The target is a metallophosphoesterase family protein from Clostridium, or possibly one domain of it.

Target sequence: MKLGIISDTHGVLRNEVIENLNGCDYIIHGGDVGGKEIIDNLRNIAGTIVVKGNNDKDPWGCTLPKSKKVNLDDFVVYVVHDKKDIEYEKLDDVNIVVYGHSHKYNEENYRGITFINPGSCGRRRFSLPLTMAIVKGDKDNISVEKIILE

Starting sequence of the 84-residue minibinder: QGLEKLSPEEFVRYFYEALSDYSEEEREQGFDFFKKLVEAAKRGEEEAYINKILRRQDDEDQRKLTRRMVRKFRRKVREKLREQ

The predicted pose of the binder on its target:
């Protein structure tokens, strides 16, 4: 299975992001989307899971869940925008946790769970790079690729 | 501006003091920029580095935020250096 992991688009969906997401089985968006149009465009590529970020305050954004746990064939994924809001009691059988908020790419393993902040792929802020992640494999063999965007 | 004179410890202290009324998010996202700004200042490249970062930013609101934070940090450093 191949997952595209992005976050913090803030209303910008770059062509390079779309190109890297082509061929993904699913897309995970960690929140701070910046409008329904972003998700509509992602859903033209693959089934897209999305959660509410702190800045998703428009009527559409307010319909988004704060967190989501989904079974995606080969992976069990938990998604939440802010790492501080993780519901640890829901992480039983979770393989991957996706979050965002800081705009800083981070990847770590904790108690056999892979935690990914893909960073931001939307708007440039200060000196932060634009990034995303691609996940391949299954629950027993997880491969994470960081992609740095131009 | 005096940024070239900062030790790493002084940078961290003055950064958080200068930008205490900004959000935790704004400080966290900007920290590495300001660290590199001090490094650039030590090479005499402070203004060039600021302009490089401003040119890459996508919108004027982000550029304005960056400029305000730089001005506030510079002011704090000047104040602290005068107290010495």
């Amino acid at each position: 299975m191949k997952l595209g992991i992005i976050s913090d688009t803030h209303g910008v969906l770059r062509n390079e992001v779309i190109e890297n997401l082509n061929g993904c089985d699913y897309i995970i968006h960690g929140g701070d989307v910046g409008g329904k149009e972003i998700i509509d465009n992602l859903r033209n590529i693959a089934g897209t899971i999305v959660v509410k970020g702190n800045n998703d305050k428009d009527p559409w954004g307010c319909t988004l869940p704060k967190s989501k746990k989904v079974n995606l064939d080969d992976f069990v994924v938990y998604v939440v925008h802010d790492k501080k809001d993780i519901e640890y009691e829901k992480l039983d059988d979770v393989n991957i946790v996706v979050y965002g908020h800081s705009h800083k790419y981070n990847e770590e393993n904790y108690r056999g769970i892979t935690f990914i902040n893909p960073g931001s792929c939307g708007r440039r802020r200060f000196s932060l790079p634009l990034t995303m992640a691609i996940v391949k494999g299954d629950k027993d063999n997880i491969s994470v690729e960081k992609i740095i965007l131009e | 501006q005096g940024l070239e004179k900062l030790s790493p410890e002084e940078f961290v202290r003055y950064f958080y003091e200068a930008l205490s009324d900004y959000s935790e998010e704004e400080r966290e996202q900007g920290f590495d920029f300001f660290k590199k700004l001090v490094e650039a200042a030590k090479r005499g490249e402070e203004e060039a580095y600021i302009n490089k970062i401003l040119r890459r930013q996508d919108d004027e609101d982000q550029r304005k935020l960056t400029r305000r934070m730089v001005r506030k940090f510079r002011r704090k450093v000047r104040e602290k250096l005068r107290e010495q």

The site on the target is almost entirely loop. It includes the stretch from Arg123 to Leu130, where three arginines precede Phe126, Ser127 and Leu128, along with His101 to Lys104, Arg14, Asp32, Asn54 and Asn55. The binder faces it with its second, third and fourth helices and the loop joining the last two.

Every structure and binding outcome here comes from computation rather than experiment. Each trial makes replacements in the best design so far, called the template.

## Trial 1

The binder receives aspartate in place of Glu24, asparagine in place of Asp32 and glutamate in place of Gln62. The original residues, respectively, form a salt bridge with target Lys84, graze Ser127 and pack on Arg125.

In the prediction, the combination seems to hurt binding, and the template stays. No reliable pose emerges, so the loss cannot be traced to a particular contact or replacement.

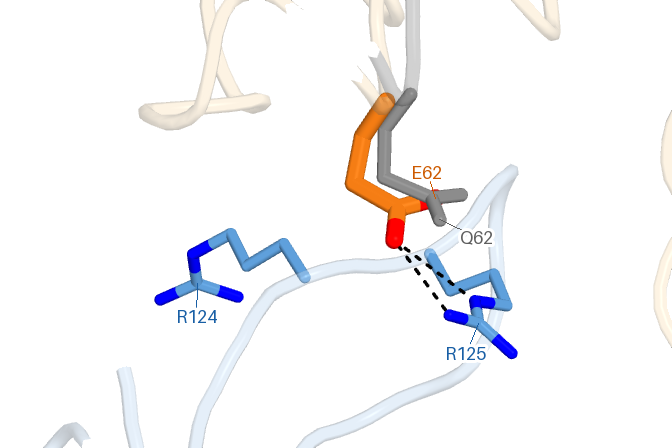
Glutamate in place of binder Gln62, near target Arg124 and Arg125, with the old side chain gray, the new one orange and target residues blue. In every panel, a dashed line is a polar contact in that particular model; only those that persist from model to model count as bonds in the text.

## Trial 2

The third helix receives tyrosine in place of Arg56, which packs against target Arg124, bringing two positive charges together.

With this replacement, the binder is predicted to hold the target far more tightly, and the variant becomes the template. Tyr56 packs on target Arg124, Phe126, Ser127 and Leu128 and hydrogen-bonds to the Leu128 backbone. Neighboring binder Gln57 also engages Phe126. The likely explanation is that tyrosine removes a repulsion while laying a broad ring against the loop.

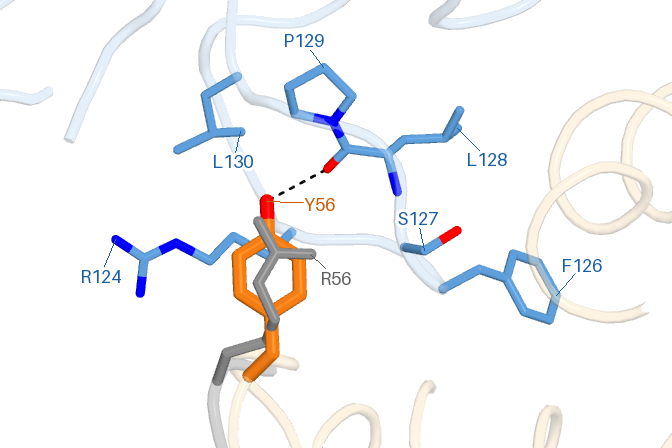
Tyrosine in place of binder Arg56, with target Arg124 and Phe126 to Leu130.

## Trial 3

This variant has aspartate in place of Glu28 and tyrosine in place of both Gln29 and Thr66. Glu28 touches target Lys104, and Thr66 packs on Phe126. Gln29 packs on target His103, Phe126 and Leu128 and hydrogen-bonds to the His101 backbone.

The variant is expected to bind more weakly than the template and is dropped. Both tyrosines pack and form hydrogen bonds, but Asp28 hardly reaches target Lys104, and binder Glu24 loses its salt bridge. Two added rings may shift the binder's seating, although neither is tested alone.

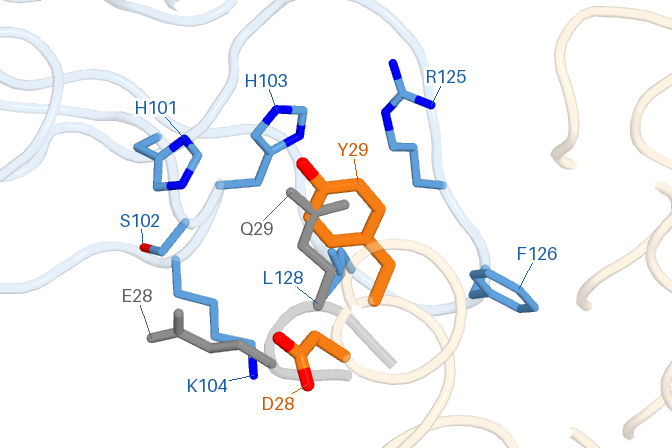
Tyrosine in place of binder Gln29 and aspartate in place of Glu28, with target His101 to Lys104, Arg125, Phe126 and Leu128.

## Trial 4

The second helix receives valine in place of Gly30, which only brushes target Phe126.

Under this replacement, predicted affinity falls sharply, so the glycine stays. Val30 packs on Phe126, but binder Phe33 loses that contact, and Gln29 loses its contacts with target His101 and His103. The branched side chain probably takes up room needed for a close fit.

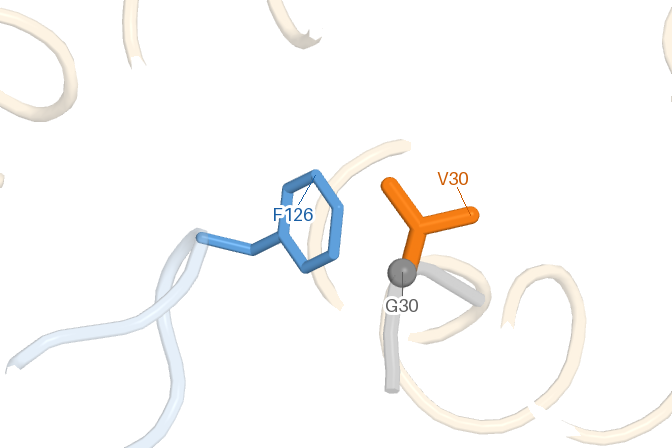
Valine in place of binder Gly30, beside target Phe126.

## Trial 5

Aspartate in place of Glu28 now accompanies lysine in place of Asp59. Glu28 packs on and hydrogen-bonds to target Lys104, while Asp59, in the binder's loop, forms a salt bridge with Arg123.

For this variant, computed affinity declines, and the template is kept. Asp28 gains a salt bridge with Lys104, but Lys59 scarcely touches the target. Binder Asp61 takes over Arg123, while Gln57 and Asp58 lose hydrogen bonds to the target backbone. A positive charge near the arginines plausibly unsettles the loop, though Asp28 may also contribute.

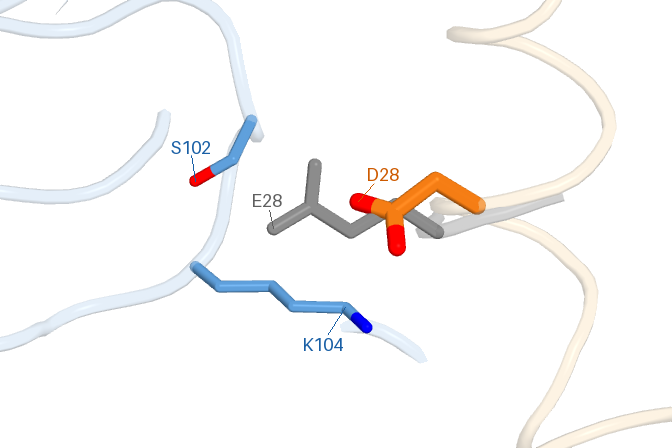
Aspartate in place of binder Glu28, with target Ser102 and Lys104.

## Trial 6

The binder receives serine in place of Gly30, the residue that grazes target Phe126.

Relative to the template, the variant is predicted to be about an equivalent binder, and it is not carried forward. Ser30 packs on Phe126, and binder Phe33 keeps its contact with that ring, although Tyr56 does not. The position apparently has room for serine but not valine.

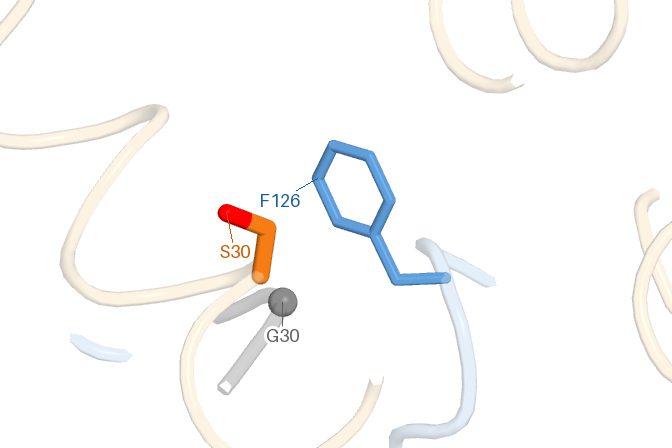
Serine in place of binder Gly30, beside target Phe126.

## Trial 7

The second helix receives aspartate in place of Glu26, which has only marginal contact with target Phe126.

The replacement seems to make little difference to predicted binding, and the template stands. Asp26 forms a salt bridge with target Arg125, while binder Glu28 and Gln57 lose hydrogen bonds. The gains and losses may simply cancel.

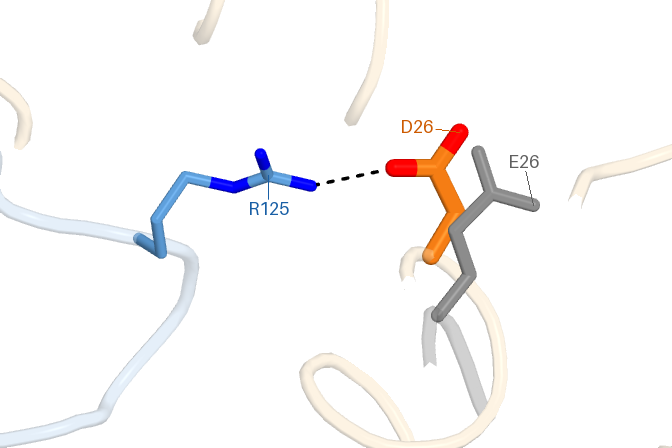
Aspartate in place of binder Glu26, with target Arg125.

## Trial 8

The replacements are leucine in place of Gln29 and glutamate in place of Asp58. Gln29 lies against target His103, Phe126 and Leu128 and hydrogen-bonds to the His101 backbone. Asp58 forms salt bridges with target Arg14 and Arg124 and a hydrogen bond to the Arg124 backbone.

With both in place, the binder is modelled as binding more tightly, and this variant becomes the template. Both hydrogen bonds go, but Leu29 keeps the packing and Glu58 keeps the salt bridges. Binder Tyr56 gains a backbone hydrogen bond to Arg124, and binder Asp32 pairs with target Lys104. Leucine probably suits its largely nonpolar neighbors, but the two replacements share the credit.

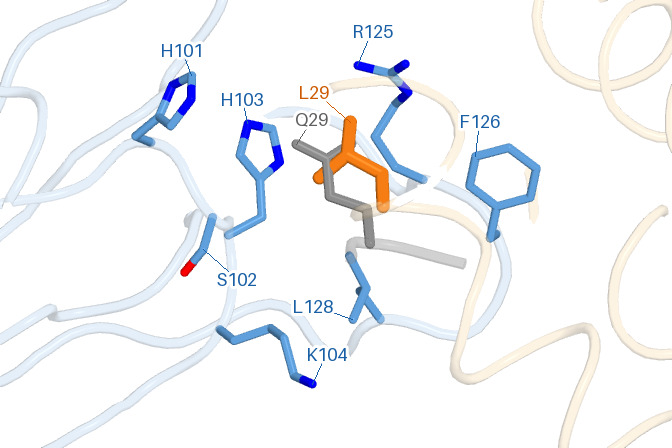
Leucine in place of binder Gln29, with target His101 to Lys104, Arg125, Phe126 and Leu128.

## Trial 9

This variant has glutamate in place of both Lys36 and Gln62, and isoleucine in place of Thr66. Lys36 grazes target Ser127, Gln62 packs on and hydrogen-bonds to Arg125, and Thr66 rests on Phe126.

The variant is expected to show stronger binding and becomes the template. Glu36 hydrogen-bonds to Ser127, Glu62 forms a salt bridge with Arg125, and Ile66 offers Phe126 a wholly nonpolar surface. Each is a plausible contributor, but none is isolated. Glu62 also appeared in the weaker variant of trial 1, a reminder that a combined result says little about each part.

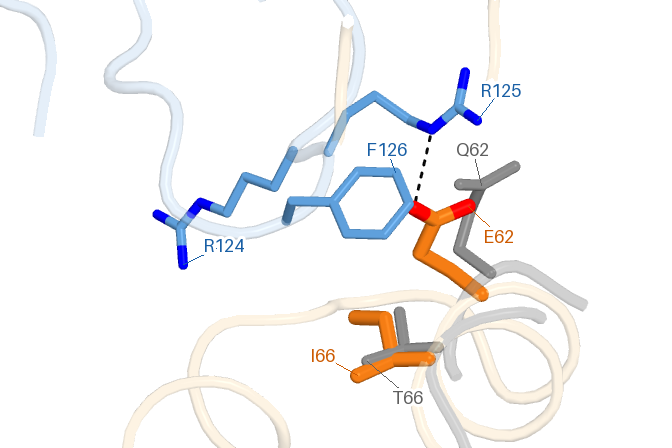
Glutamate in place of binder Gln62 and isoleucine in place of Thr66, with target Arg124, Arg125 and Phe126.

## Trial 10

The binder receives tyrosine in place of both Glu28 and Glu58, and alanine in place of Ile53. Glu28 lightly touches target His101 and Lys104, Glu58 pairs with Arg14 and Arg124, and Ile53 packs on Phe126 and Ser127.

Under these replacements, computed affinity drops steeply, and the template is retained. The variant has no dependable pose. Removing both an acid from the arginines and packing surface from Phe126 could account for this.

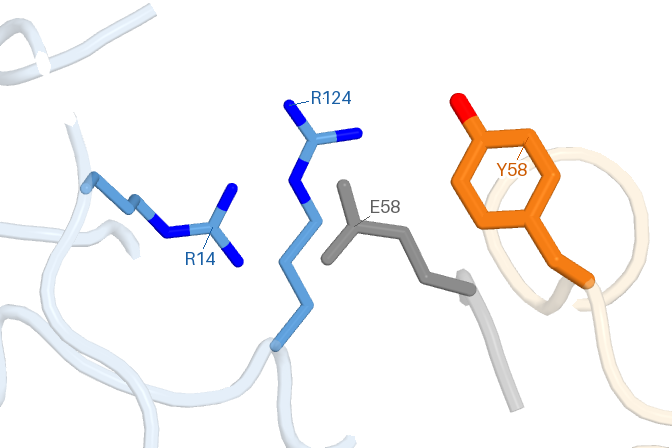
Tyrosine in place of binder Glu58, laid onto the template's pose, with target Arg14 and Arg124.

## Trial 11

The trial puts glutamate in place of both Leu29 and Gln57. Leu29 packs on target His103, Phe126 and Leu128, and Gln57 hydrogen-bonds to the Phe126 backbone.

For this variant, predicted affinity declines greatly, and neither replacement is kept. No convincing complex is found. A charge at position 29 is probably costly to bury, and glutamate at 57 lacks the amide that can donate a hydrogen bond. Either could be responsible.

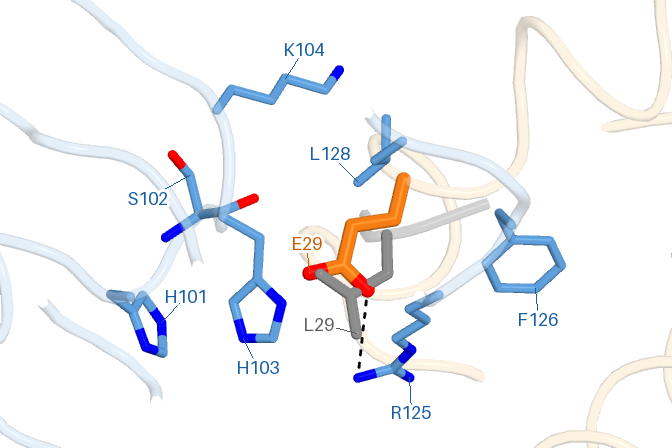
Glutamate in place of binder Leu29, with target His101 to Lys104, Arg125, Phe126 and Leu128.

## Trial 12

The second helix receives aspartate in place of Glu25, which hydrogen-bonds to target Asn55 and lies near the like charge of target Asp32.

Relative to the template, the variant is computed to bind about equally well, so Glu25 stays. The shorter Asp25 avoids the close like charge and hydrogen-bonds to target His101 instead, while binder Phe33 loses packing on Ser127. Either acid appears acceptable here.

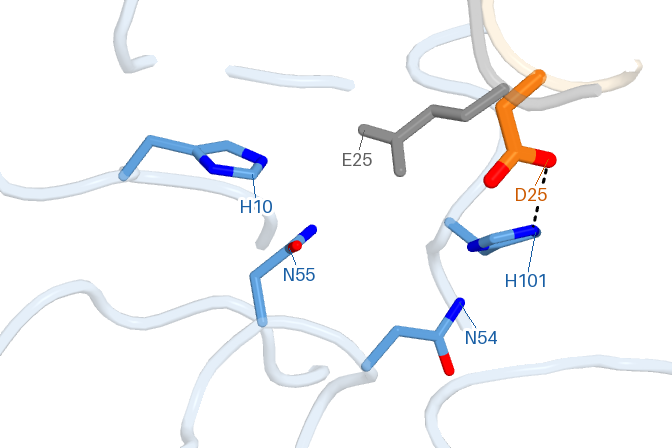
Aspartate in place of binder Glu25, with target His10, Asn54, Asn55 and His101.

## Trial 13

The binder's loop receives arginine in place of Glu58, the salt-bridge partner of target Arg14 and Arg124.

In the model, this seems to hurt binding badly, and the template is unchanged. Arg58 makes no steady contact, and binder Tyr56 loses its hydrogen bond to target Leu128. Since this replacement stands alone, it is good evidence that the two target arginines favor an acid and repel a base.

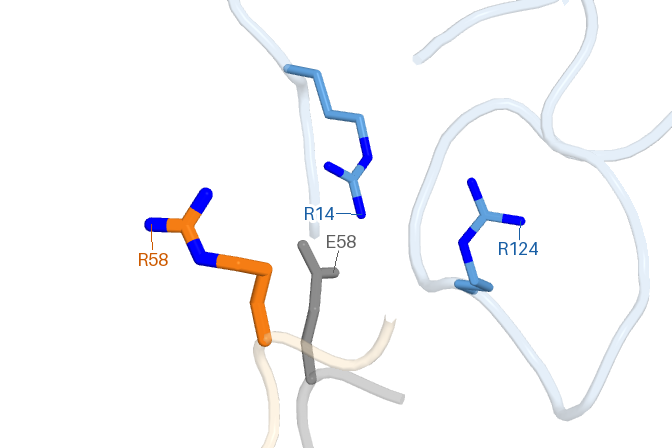
Arginine in place of binder Glu58, with target Arg14 and Arg124.

## Trial 14

The second helix receives tyrosine in place of Phe33, which packs on target Phe126 and Ser127 and hydrogen-bonds to Ser127 through its backbone.

With tyrosine here, the binder is predicted to hold the target far more loosely, and Phe33 stays. No trustworthy pose remains to inspect. The only addition is a hydroxyl group, which suggests that the ring's surroundings are too tight or too nonpolar to accept it.

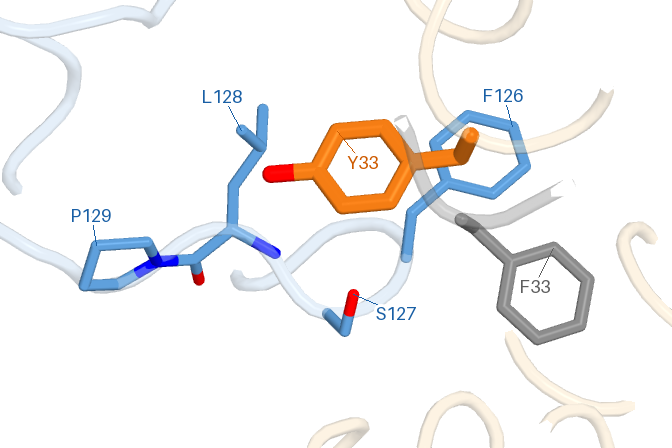
Tyrosine in place of binder Phe33, with target Phe126 to Pro129.

## Trial 15

This variant has isoleucine in place of Glu58 and lysine in place of Glu62. The first glutamate pairs with target Arg14 and Arg124, the second with Arg125.

The variant is expected to show much weaker binding and is set aside. Its placement on the target is uncertain. The likely cause is that both acids facing the arginines are gone, and one has become a positive charge.

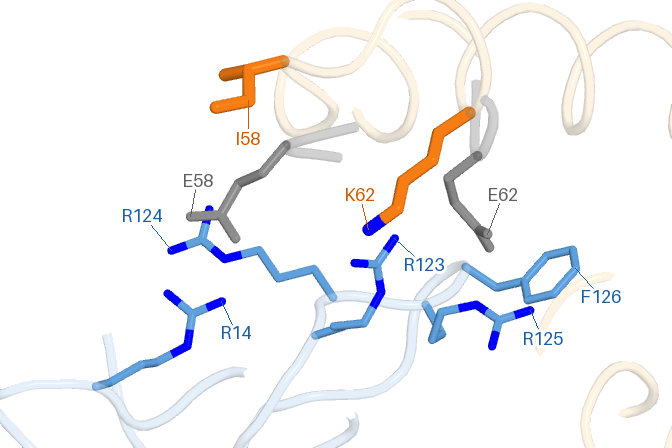
Lysine in place of binder Glu62 and isoleucine in place of Glu58, laid onto the template's pose, with target Arg14 and Arg123 to Phe126.

## Trial 16

Valine in place of Gly30 returns, now on the template from trial 9, where the glycine still barely meets target Phe126.

Under this replacement, modelled affinity again moves far downward, and glycine is kept. Val30 packs on Phe126 while binder Phe33 loses the ring, as in trial 4, and Tyr56 loses its hydrogen bond to target Arg124. The same result on two templates supports crowding as the explanation.

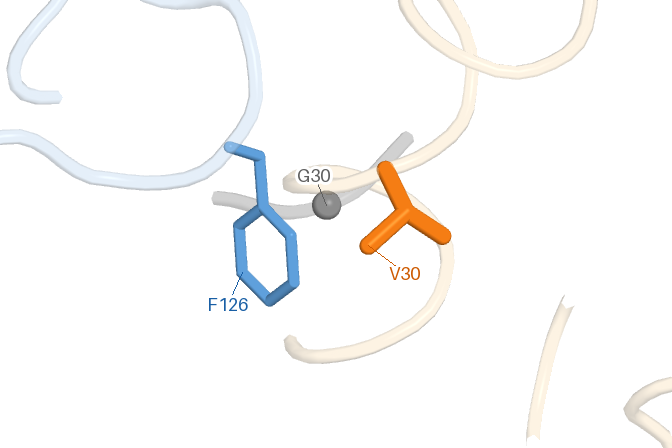
Valine in place of binder Gly30, beside target Phe126.

## Trial 17

The binder receives arginine in place of Glu58 and isoleucine in place of Glu62, the residues that pair with target Arg14, Arg124 and Arg125.

For this variant, predicted affinity declines sharply, and the template holds. The model gives no reliable pose. Arg58 alone caused a large loss in trial 13, so this result reveals little about Ile62.

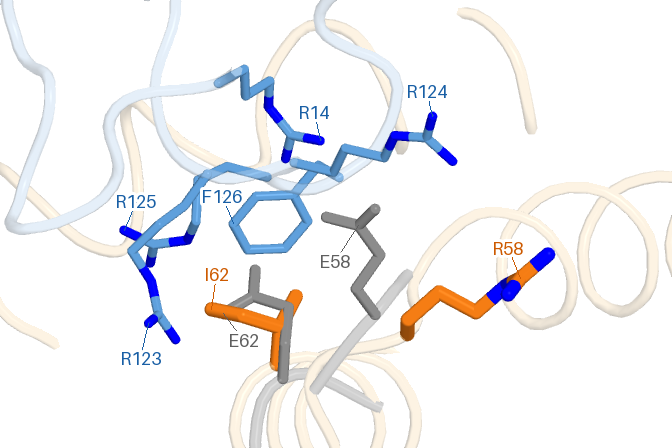
Arginine in place of binder Glu58 and isoleucine in place of Glu62, laid onto the template's pose, with target Arg14 and Arg123 to Phe126.

## Trial 18

The replacements are phenylalanine in place of Leu29 and leucine in place of Ile53. Both original residues pack on target Phe126, with Leu29 also touching His103 and Leu128, and Ile53 touching Ser127.

Relative to the template, the variant is predicted to be a far poorer binder and is discarded. It has no well-defined pose. Both positions remain nonpolar, so shape probably matters around Phe126. An aromatic residue at 29 also featured in the loss in trial 3, though neither trial isolates it.

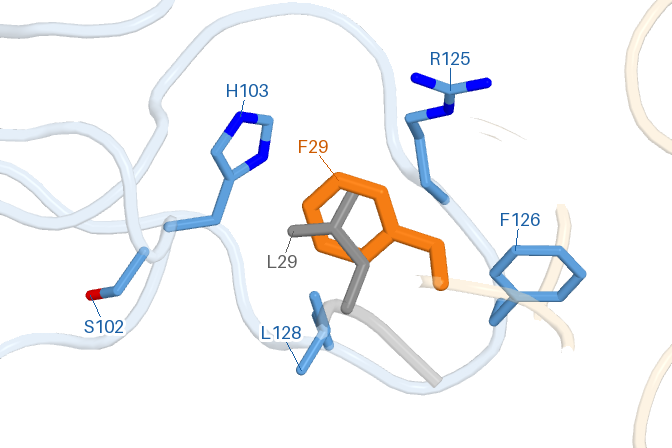
Phenylalanine in place of binder Leu29, with target Ser102, His103, Arg125, Phe126 and Leu128.

## Trial 19

This variant has lysine in place of Glu25 and alanine in place of Tyr49. Glu25 hydrogen-bonds to target Asn55 near target Asp32, and Tyr49, in the third helix, just brushes Ser127.

In the prediction, the pair seems to hurt binding severely, and the template stays. Lys25 forms a salt bridge with target Asp32, and Ala49 makes no steady contact. Binder Phe33 loses its packing on Phe126, and Tyr56 its hydrogen bond to Arg124. Tyr49 may support these residues from within the binder, or Lys25 may shift the pose; the contacts do not decide.

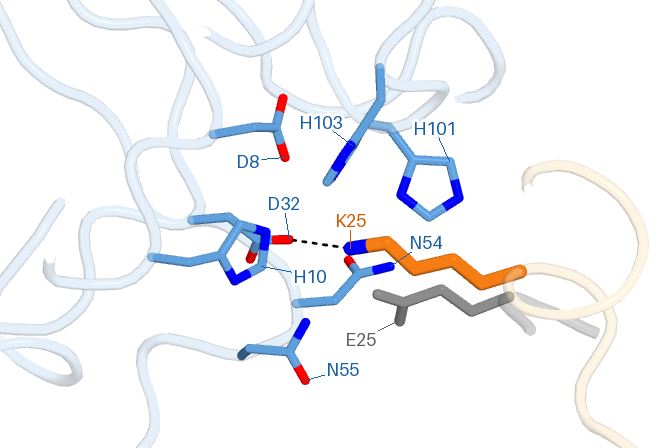
Lysine in place of binder Glu25, with target Asp8, His10, Asp32, Asn54, Asn55, His101 and His103.

## What the predictions favor

The best design is the template from trial 9, which carries Leu29, Glu36, Tyr56, Glu58, Glu62 and Ile66. It is predicted to bind far better than the starting design, with a confidently modelled interface.

Final sequence: QGLEKLSPEEFVRYFYEALSDYSEEERELGFDFFKELVEAAKRGEEEAYINKILRYQEDEDERKLIRRMVRKFRRKVREKLREQ

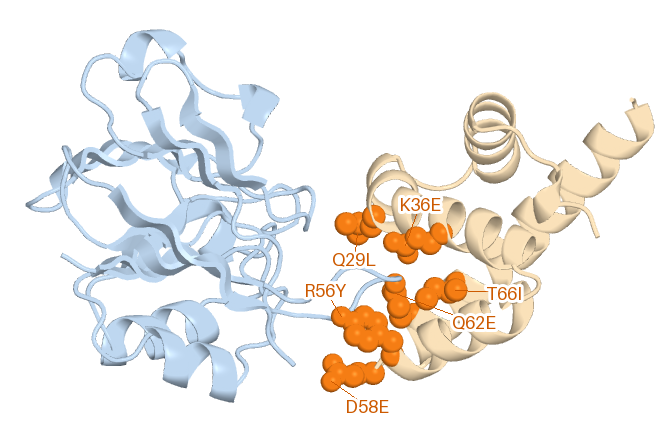
The final complex, with the target pale blue, the binder pale orange and side chains that differ from the start as orange spheres.

The predictions favor a closely fitted nonpolar surface around target Phe126, supplied by binder Leu29, Phe33, Ile53, Ile66 and Met69, with glycine or serine at position 30. They favor tyrosine over arginine at binder position 56, against target Arg124, the clearest gain from a single replacement. They also favor an acid at binder position 58 for target Arg14 and Arg124 and, less certainly, one at 62 for Arg125. Binder Glu36 and Gln57 add hydrogen bonds to the same target loop, though their separate worth is untested.

The clearest things to avoid in the binder are positive charge facing the target's arginines, valine at position 30 and tyrosine at 33. Combined replacements also caution against a charged or aromatic residue at 29. A new salt bridge or packing contact is not enough by itself: the favored designs add their contacts while preserving the fit around target Phe126.